# Editing an antibody Fv against a mite cytidine deaminase

The target was a cytidine deaminase sequence from Pyroglyphidae, the house dust mite family. The site spanned an N-terminal helical stretch and neighbouring strands and loops.

Target sequence: MMMITKEEILNLIQIARNSLVYSYCPYSHFPVACALLCHDDTIYTGCNVENAAYFGSICAERTAIVKAVSSGHRKFRAIAITSNLMNDICAPCGNCRQFMVEFGKDLIVILANHK

Starting Fv: VH: DVQLQESGPGLVKPSQSLSLTCTVTGYSITSRYSWNWIRQFPGNELEWMGYIRYDGSTKYNPSLKSRISITRDTSKNQFFLQLNPVTTEDTATYYCARAHLVQSPFEYWGQGTLVTVSA VL: DIKMTQSPSLMSASPGEKVTMTCSASSSVIVVYWYQQKPRSSPKPWIYLTDLLFSGVPARFSGSGSGTSYSLTISSMEAEDAATYYCQQGLNFPFTFGAGTKLEIK

Here is the predicted structure of the unmutated complex.
């Protein structure tokens, strides 16, 4: 497992939380955001973008990964994922897990609630 | 304690090269972090110039184009700024600074060195 | 490049007054950093990730904001708070700073 410091974890979570305000979730009312840390310490943020035809929606994790890949980054250290849940943790869905595994088995996944 | 100290000539002529040294004590520049150059113009405006990371990789402000080079001597725990050619617009106080890898809050700064570019 | 605009460029406050200064970005950013600089000294990190205080920063300081609009607030001005404050966006290269707000004590 790739090394990440406690300070890096906390900072990445805060960046993810600051991204929640950009979520487009008029159907679920469930904002999700993430912060993706690349090997060169570049950070890409993402948030969920929903569509009325549910299958057209894109999760926060995928928005961040496609931004990173289209910007030339394919090696990732960690991803922090957060939502507006106060006491529960939002885990990636099956599609997002499959998408993340494509870019490496060493990707550290950090799940955080709102607090 | 981590300390950074800038050194180099205080006066440089236009069209020549500016060379500065940052000497780091209390922490190895190859262990972690990014090692940055930041300058402050006479009107107090701050500009991030670029960094060299612990692994030797560099990143530069595009505004400096091909004029900037940041290198290091790991045996002396020093990193260097070269800016060539310079104009009077490069007159500034030059700082070296250490930044956190995940984020770029410049947590340790040198005391700064004034470089005047004039004929 | 994302331009950071600070307002006002100069302000004064009496001891005990609440102080608020602003920092706006030319396009949306995620987080902002703040630095305090006193004459003949290098900048000191003050606030990171928009609203987290660096070690040693008095609790009377706070930060807030999102999108393009950010602020630094001092709940009760003290003489030692007279300084120039710079904001910085740090998630987009190149890193860019505001021009500073100079805060003086009355």
């Amino acid at each position: 497992m790739m090394m990440i410091t406690k300070e890096e974890i906390l900072n990445l979570i805060q960046i993810a939380r600051n991204s929640l305000v950009y979520s487009y979730c008029p159907y679920s009312h469930f904002p999700v955001a993430c912060a993706l840390l690349c090997h060169d310490d570049t950070i890409y943020t993402g948030c969920n973008v929903e569509n009325a035809a549910y299958f057209g929606s894109i999760c926060a994790e995928r928005t961040a990964i496609v931004k990173a890949v289209s910007s030339g980054h394919r090696k990732f250290r960690a991803i922090a994922i957060t939502s507006n849940l106060m006491n529960d943790i939002c885990a990636p869905c099956g599609n997002c897990r499959q998408f993340m595994v494509e870019f490496g088995k060493d990707l550290i996944v950090i799940l955080a609630n709102h607090k | 304690d981590v300390q950074l100290q800038e050194s180099g000539p205080g006066l440089v002529k236009p069209s020549q090269s500016l060379s500065l040294t940052c000497t780091v004590t209390g922490y190895s520049i190859t262990s972690r972090y990014s090692w940055n150059w930041i300058r402050q113009f006479p009107g107090n405006e701050l500009e991030w110039m670029g960094y060299i990371r612990y692994d030797g990789s560099t990143k530069y402000n595009p505004s400096l184009k091909s004029r900037i080079s940041i290198t290091r001597d790991t045996s002396k725990n020093q990193f260097f700024l070269q800016l060539n050619p310079v104009t009077t617009e490069d007159t500034a106080t030059y700082y070296c600074a250490r930044a956190h890898l995940v984020q770029s809050p410049f947590e340790y700064w040198g005391q700064g060195t004034l470089v005047t570019v004039s004929a | 490049d994302i331009k950071m605009t600070q307002s006002p460029s100069l302000m004064s406050a009496s001891p005990g007054e609440k102080v608020t200064m602003t920092c706006s970005a030319s396009s949306s950013v995620i987080v902002v950093y703040w630095y305090q600089q006193k004459p003949r000294s290098s900048p000191k990190p003050w606030i990171y990730l928009t609203d987290l205080l660096f070690s040693g920063v008095p609790a009377r300081f706070s930060g807030s904001g999102s999108g393009t609009s950010y602020s630094l607030t001092i709940s009760s001005m003290e003489a030692e708070d007279a300084a120039t404050y710079y904001c910085q966006q740090g998630l987009n290269f190149p890193f860019t700073f505001g021009a500073g707000t100079k805060l003086e004590i009355k």

All structures and binding outcomes were computed, and none was tested by experiment. H: and L: mark the binder's heavy and light chains, each numbered sequentially; unprefixed residues belong to the target.

## Design 1

The edits were H:serine 34 to histidine and H:lysine 59 to arginine. The serine had no steady contact, and the lysine grazed Thr42. Predicted binding was stronger than at the start, and this became the working design. H:His34 packed against and hydrogen-bonded to Asp41, while H:Arg59 formed a salt bridge with Asp40 and a hydrogen bond to Thr42. Both donors plausibly suited this acidic patch.

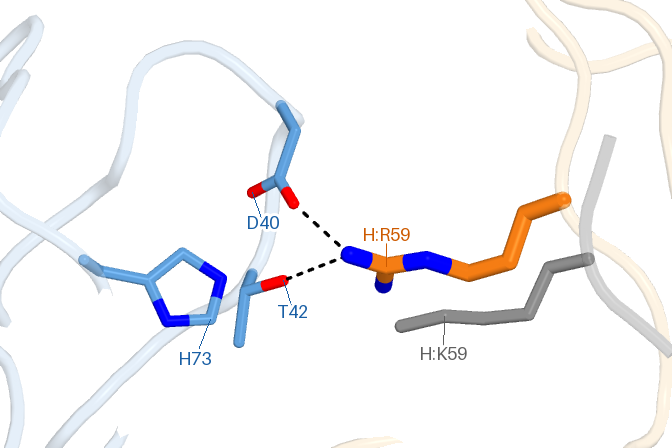
H:lysine 59 to arginine, with the old side chain gray, the new one orange, and target Asp40, Thr42 and His73 blue. These views use one predicted model apiece and draw its polar contacts as dashes; the text goes by what most predictions agree on, which may be fewer bonds.

## Design 2

The edits were L:leucine 49 to tyrosine and L:threonine 50 to asparagine. The leucine lay against Asn11, Gln14 and Ile15; the threonine brushed Asn18. The pair yielded a binder predicted to roughly equal the working design and was dropped. L:Tyr49 kept the packing and added a hydrogen bond to Asn11, without evident benefit.

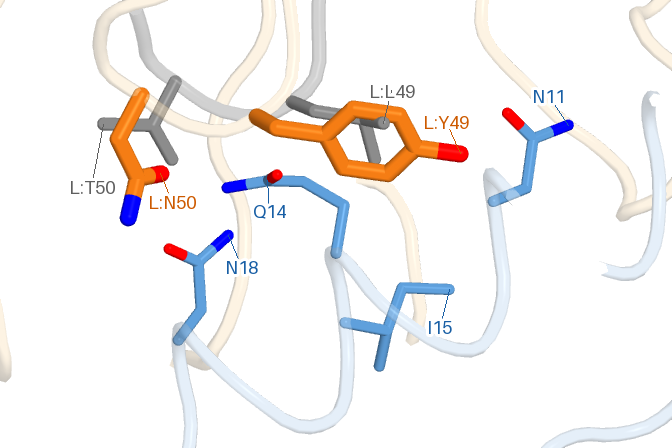
L:leucine 49 to tyrosine and L:threonine 50 to asparagine, with Asn11, Gln14, Ile15 and Asn18.

## Design 3

H:valine 102 to proline accompanied L:isoleucine 30 to valine. H:Val102 had touched Glu8, Asn11, Leu12 and Leu37, and L:Ile30 had touched Asn18, Tyr22 and Thr45. The mutant was expected to bind much as the working design did and was set aside. H:Pro102 packed on Asp41 instead, L:Val30 lost Tyr22, and H:His34 lost its hydrogen bond. New hydrogen bonds to Asn18 and the Ile43 backbone may have compensated.

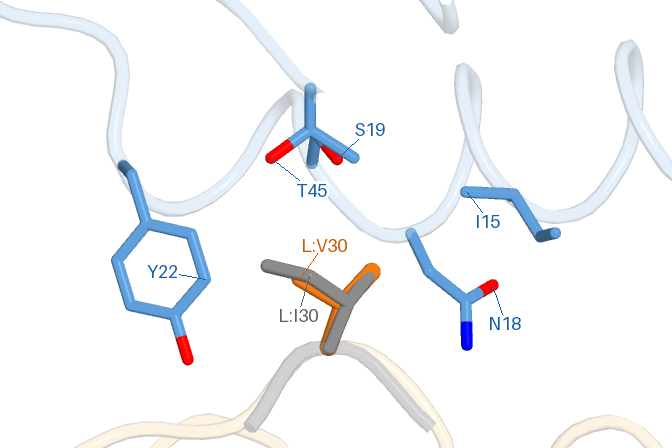
L:isoleucine 30 to valine, with Asn18, Tyr22 and Thr45.

## Design 4

H:tyrosine 54 to asparagine replaced a ring resting on Met2, and L:isoleucine 30 to threonine altered the contact with Asn18, Tyr22 and Thr45. Adding both was predicted to weaken binding. H:Asn54 made no steady contact and L:Thr30 retained only Asn18, suggesting that the smaller polar side chains sacrificed useful packing.

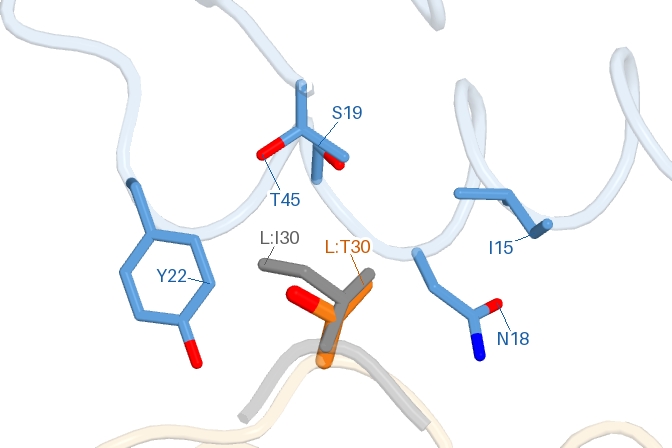
L:isoleucine 30 to threonine, with Asn18, Tyr22 and Thr45.

## Design 5

H:valine 102 to proline, at the contact with Glu8, Asn11, Leu12 and Leu37, was evaluated with L:threonine 50 to asparagine, beside Asn18. Modelled binding was weaker than the working design's. Proline again shifted to Asp41, H:His34 lost its hydrogen bond, and H:Arg59 lost its salt bridge. Its rigid ring may have reshaped CDR-H3, with less compensation than in design 3.

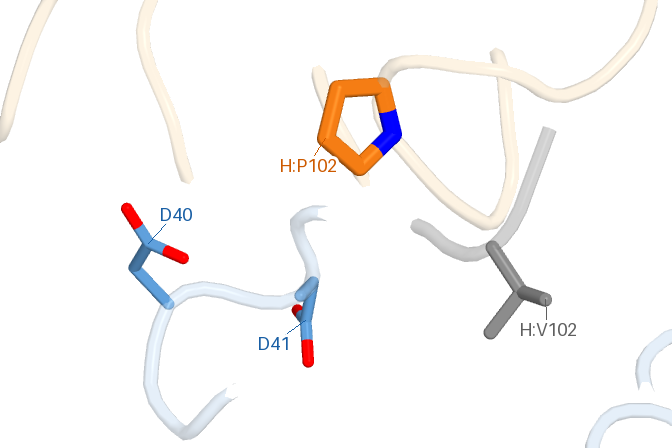
H:valine 102 to proline, with Asp40 and Asp41, the old binder overlaid on the new pose.

## Design 6

This design combined H:tyrosine 33 to phenylalanine, H:tyrosine 54 to isoleucine and L:phenylalanine 93 to tyrosine. H:Tyr33 had no steady partner, H:Tyr54 rested on Met2, and L:Phe93 grazed Thr42. The edits yielded a far looser predicted binder. It could not be placed reliably on the target, so contacts offered no explanation.

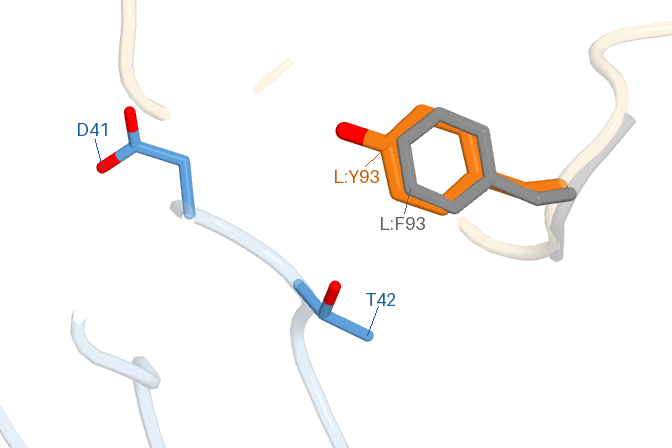
L:phenylalanine 93 to tyrosine, with Asp41 and Thr42.

## Design 7

The edits were H:leucine 101 to proline and L:phenylalanine 93 to lysine. The leucine had touched Glu8 and Asp41, while the phenylalanine skimmed Thr42. The mutant was expected to bind about as well as the working design and was not kept. H:Pro101 retained Asp41 and L:Lys93 had no steady partner, so the lost contacts were perhaps minor or offset elsewhere.

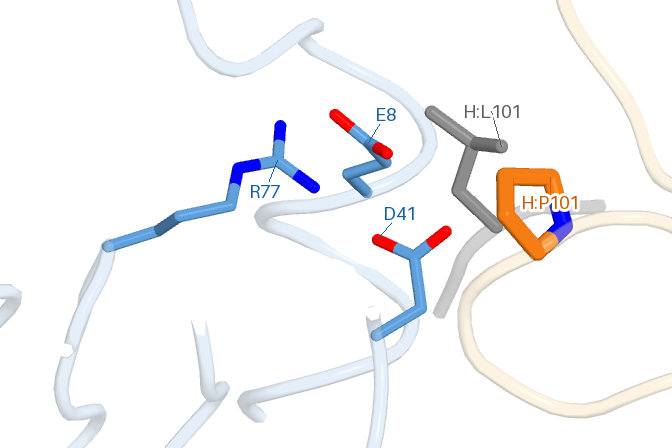
H:leucine 101 to proline, with Glu8, Asp41 and Arg77.

## Design 8

L:isoleucine 30 to phenylalanine, against Asn18, Tyr22 and Thr45, came with L:phenylalanine 93 to methionine, near Thr42. Adding them made predicted binding far weaker. No dependable complex emerged. The ring may have crowded L:30, but neither edit was tested alone.

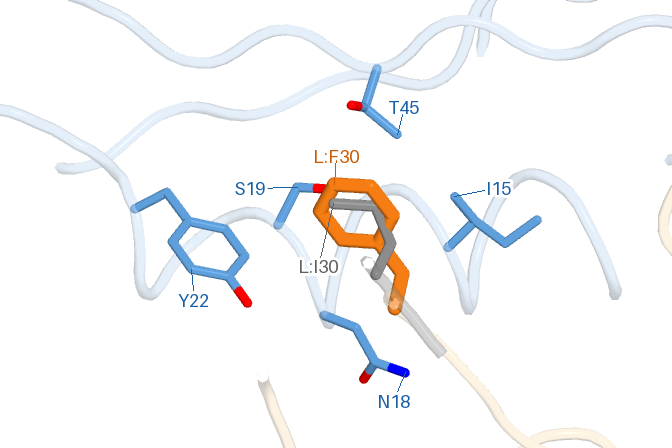
L:isoleucine 30 to phenylalanine, with Asn18, Tyr22 and Thr45.

## Design 9

L:isoleucine 30 to valine was evaluated alone, shortening the side chain that met Asn18, Tyr22 and Thr45. Computed binding was about as strong as before, and the working design stood. Valine kept Asn18 and Thr45, suggesting that packing on Tyr22 was dispensable here.

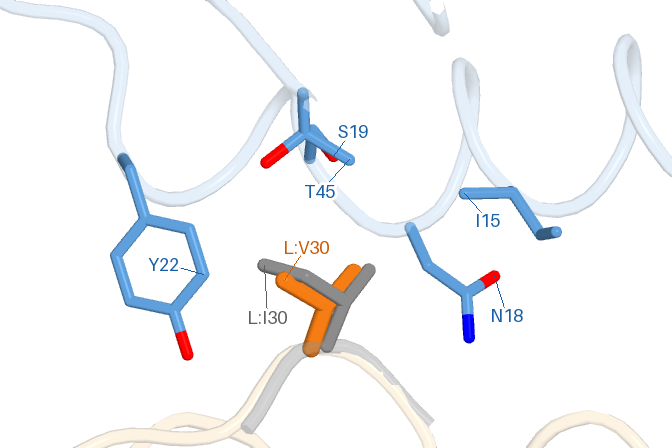
L:isoleucine 30 to valine, with Asn18, Tyr22 and Thr45.

## Design 10

H:serine 104 to arginine joined L:isoleucine 30 to valine and L:threonine 50 to asparagine. The serine lacked steady contacts, the isoleucine met Asn18, Tyr22 and Thr45, and the threonine brushed Asn18. The combination yielded a tighter predicted binder and became the working design. H:Arg104 had no steady partner, L:Val30 lost Tyr22, and L:Asn50 still only brushed Asn18. Elsewhere, H:Arg53 gained packing on Asp41, and L:Val31 replaced L:Leu49 against Ile15. These shifts did not clearly explain the gain.

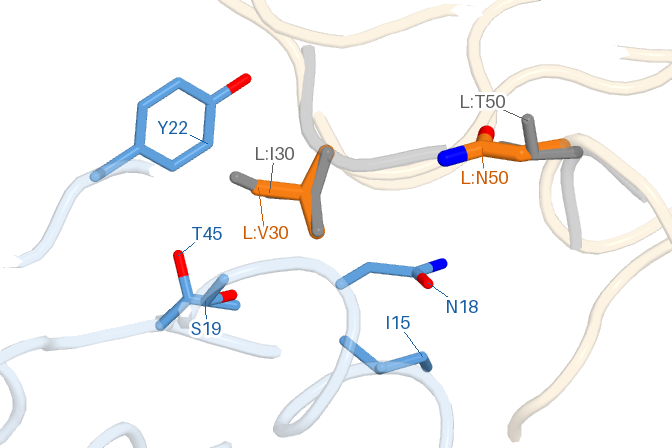
L:isoleucine 30 to valine and L:threonine 50 to asparagine, with Ile15, Asn18, Tyr22 and Thr45.

## Design 11

H:histidine 34 to alanine replaced a ring that packed against and hydrogen-bonded to Asp41. The mutant was expected to bind less avidly than the working design. Alanine made no steady contact, which supported a contribution from the histidine's interaction with Asp41.

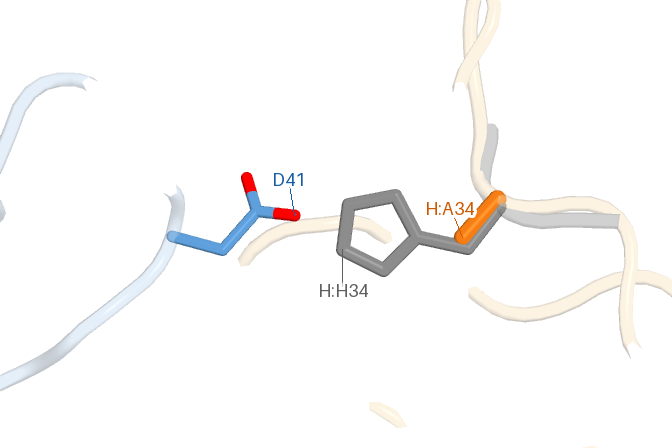
H:histidine 34 to alanine, with Asp41.

## Design 12

L:leucine 49 to tyrosine was tried alone, the leucine now touching only Asn11 and Gln14. Adding it made predicted binding tighter, and it entered the working design. L:Tyr49 also reached Ile15 and made a backbone hydrogen bond with Asn18, while L:Leu52 met Gln14. Regaining Ile15 from this position may explain the contrast with design 2, where leucine already reached it.

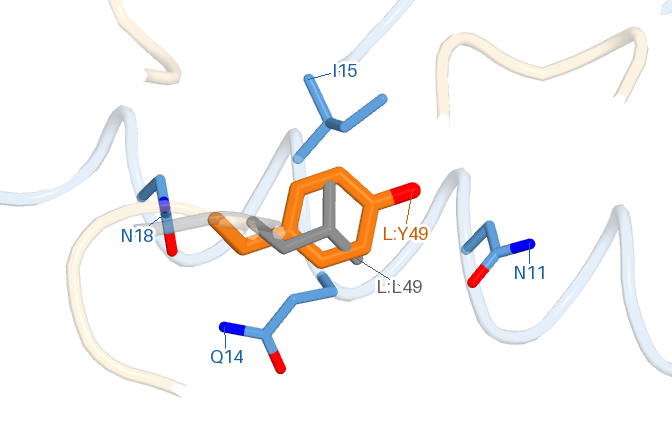
L:leucine 49 to tyrosine, with Asn11, Gln14, Ile15 and Asn18.

## Design 13

H:arginine 32 to phenylalanine was evaluated with H:arginine 53 to lysine. The arginines had formed salt bridges with Glu8 and Asp41 and hydrogen bonds to the Met3 and His39 backbones, respectively, both near the like-charged Arg77. Modelled binding was far weaker than the working design's. H:Phe32 merely packed on Thr5, and H:Lys53 kept only its salt bridge. The lost polar contacts probably outweighed any relief of repulsion.

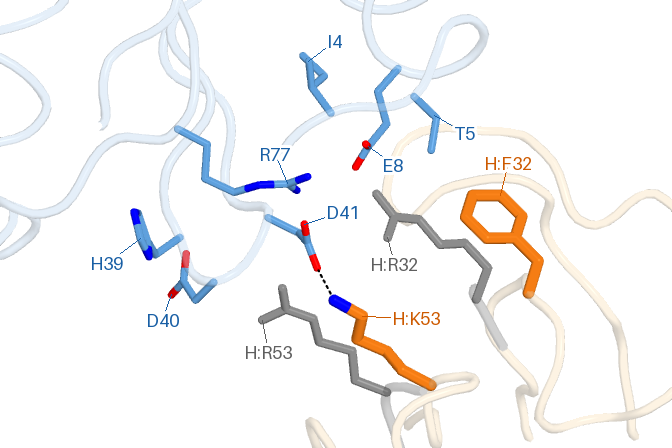
H:arginine 32 to phenylalanine and H:arginine 53 to lysine, with Thr5, Glu8, His39, Asp41 and Arg77.

## Design 14

H:proline 105 to alanine changed a CDR-H3 residue without steady target contact. It yielded a binder predicted to roughly match the working design and was dropped. Alanine likewise found no partner. Neighbouring H:Arg104, which by now had engaged Glu7 and Asn11, traded them for the Asp41 backbone, apparently an even exchange.

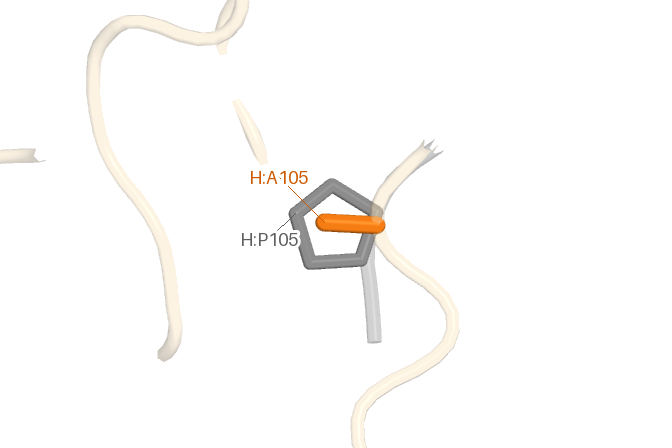
H:proline 105 to alanine, with no target residue near enough to draw.

## Design 15

H:tyrosine 33 to arginine replaced a CDR-H1 ring that only just reached Glu7. The mutant was expected to bind more avidly and became the working design. H:Arg33 took over the Glu7 salt bridge from H:Arg104, perhaps because it was better placed to meet the carboxylate.

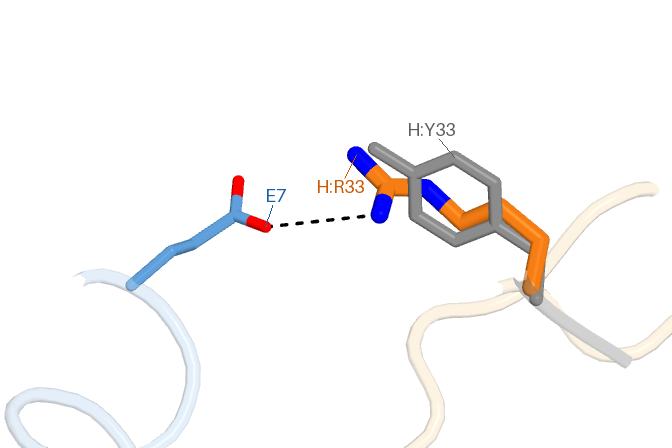
H:tyrosine 33 to arginine, with Glu7.

## Design 16

The edits were L:valine 30 to isoleucine and L:tyrosine 49 to leucine. The valine had touched Asn18 and Thr45, and the tyrosine Asn11, Gln14, Ile15 and Asn18. Adding both made predicted binding far weaker. L:Ile30 regained Tyr22, but L:Leu49 held only Gln14. Designs 9 and 12 pointed to the missing tyrosine as the likelier cause.

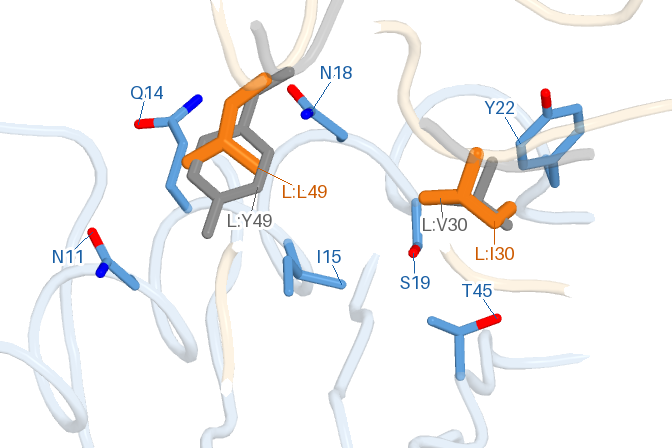
L:valine 30 to isoleucine and L:tyrosine 49 to leucine, with Asn11, Gln14, Ile15, Asn18, Tyr22 and Thr45.

## The final design and the target's preferences

Design 15 was the best overall, with a confidently modelled interface and far stronger predicted binding than the start. It carried H:Arg33, H:His34, H:Arg59, H:Arg104, L:Val30, L:Tyr49 and L:Asn50.

Final Fv: VH: DVQLQESGPGLVKPSQSLSLTCTVTGYSITSRRHWNWIRQFPGNELEWMGYIRYDGSTRYNPSLKSRISITRDTSKNQFFLQLNPVTTEDTATYYCARAHLVQRPFEYWGQGTLVTVSA VL: DIKMTQSPSLMSASPGEKVTMTCSASSSVVVVYWYQQKPRSSPKPWIYYNDLLFSGVPARFSGSGSGTSYSLTISSMEAEDAATYYCQQGLNFPFTFGAGTKLEIK

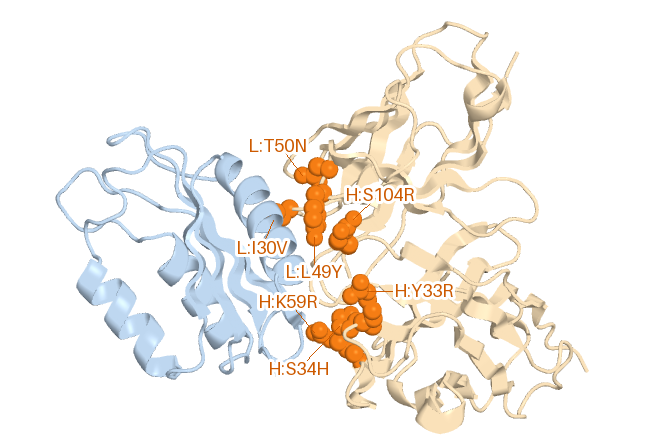
The final complex, with the target pale blue, the binder pale orange, and side chains differing from the start as orange spheres.

The predictions favored positive charges and hydrogen-bond donors facing the target's acidic residues: H:Arg32 at Glu8, H:Arg33 at Glu7, H:Arg59 at Asp40, and H:His34 and H:Arg53 at Asp41. Of these, only H:Arg33 and H:His34 were tested individually.

Along the helix they favored close packing: H:Val102 against Leu12 and nearby Leu37, a branched aliphatic residue such as valine at L:30 against Asn18 and Thr45, and aromatic L:Tyr49 across Asn11, Gln14 and Ile15, although its benefit depended on the accompanying edits.

They argued against removing H:His34 or replacing H:Arg32 and H:Arg53 together. Combined edits also cautioned, less firmly, against threonine or phenylalanine at L:30, proline at H:102 and the loss of H:Tyr54.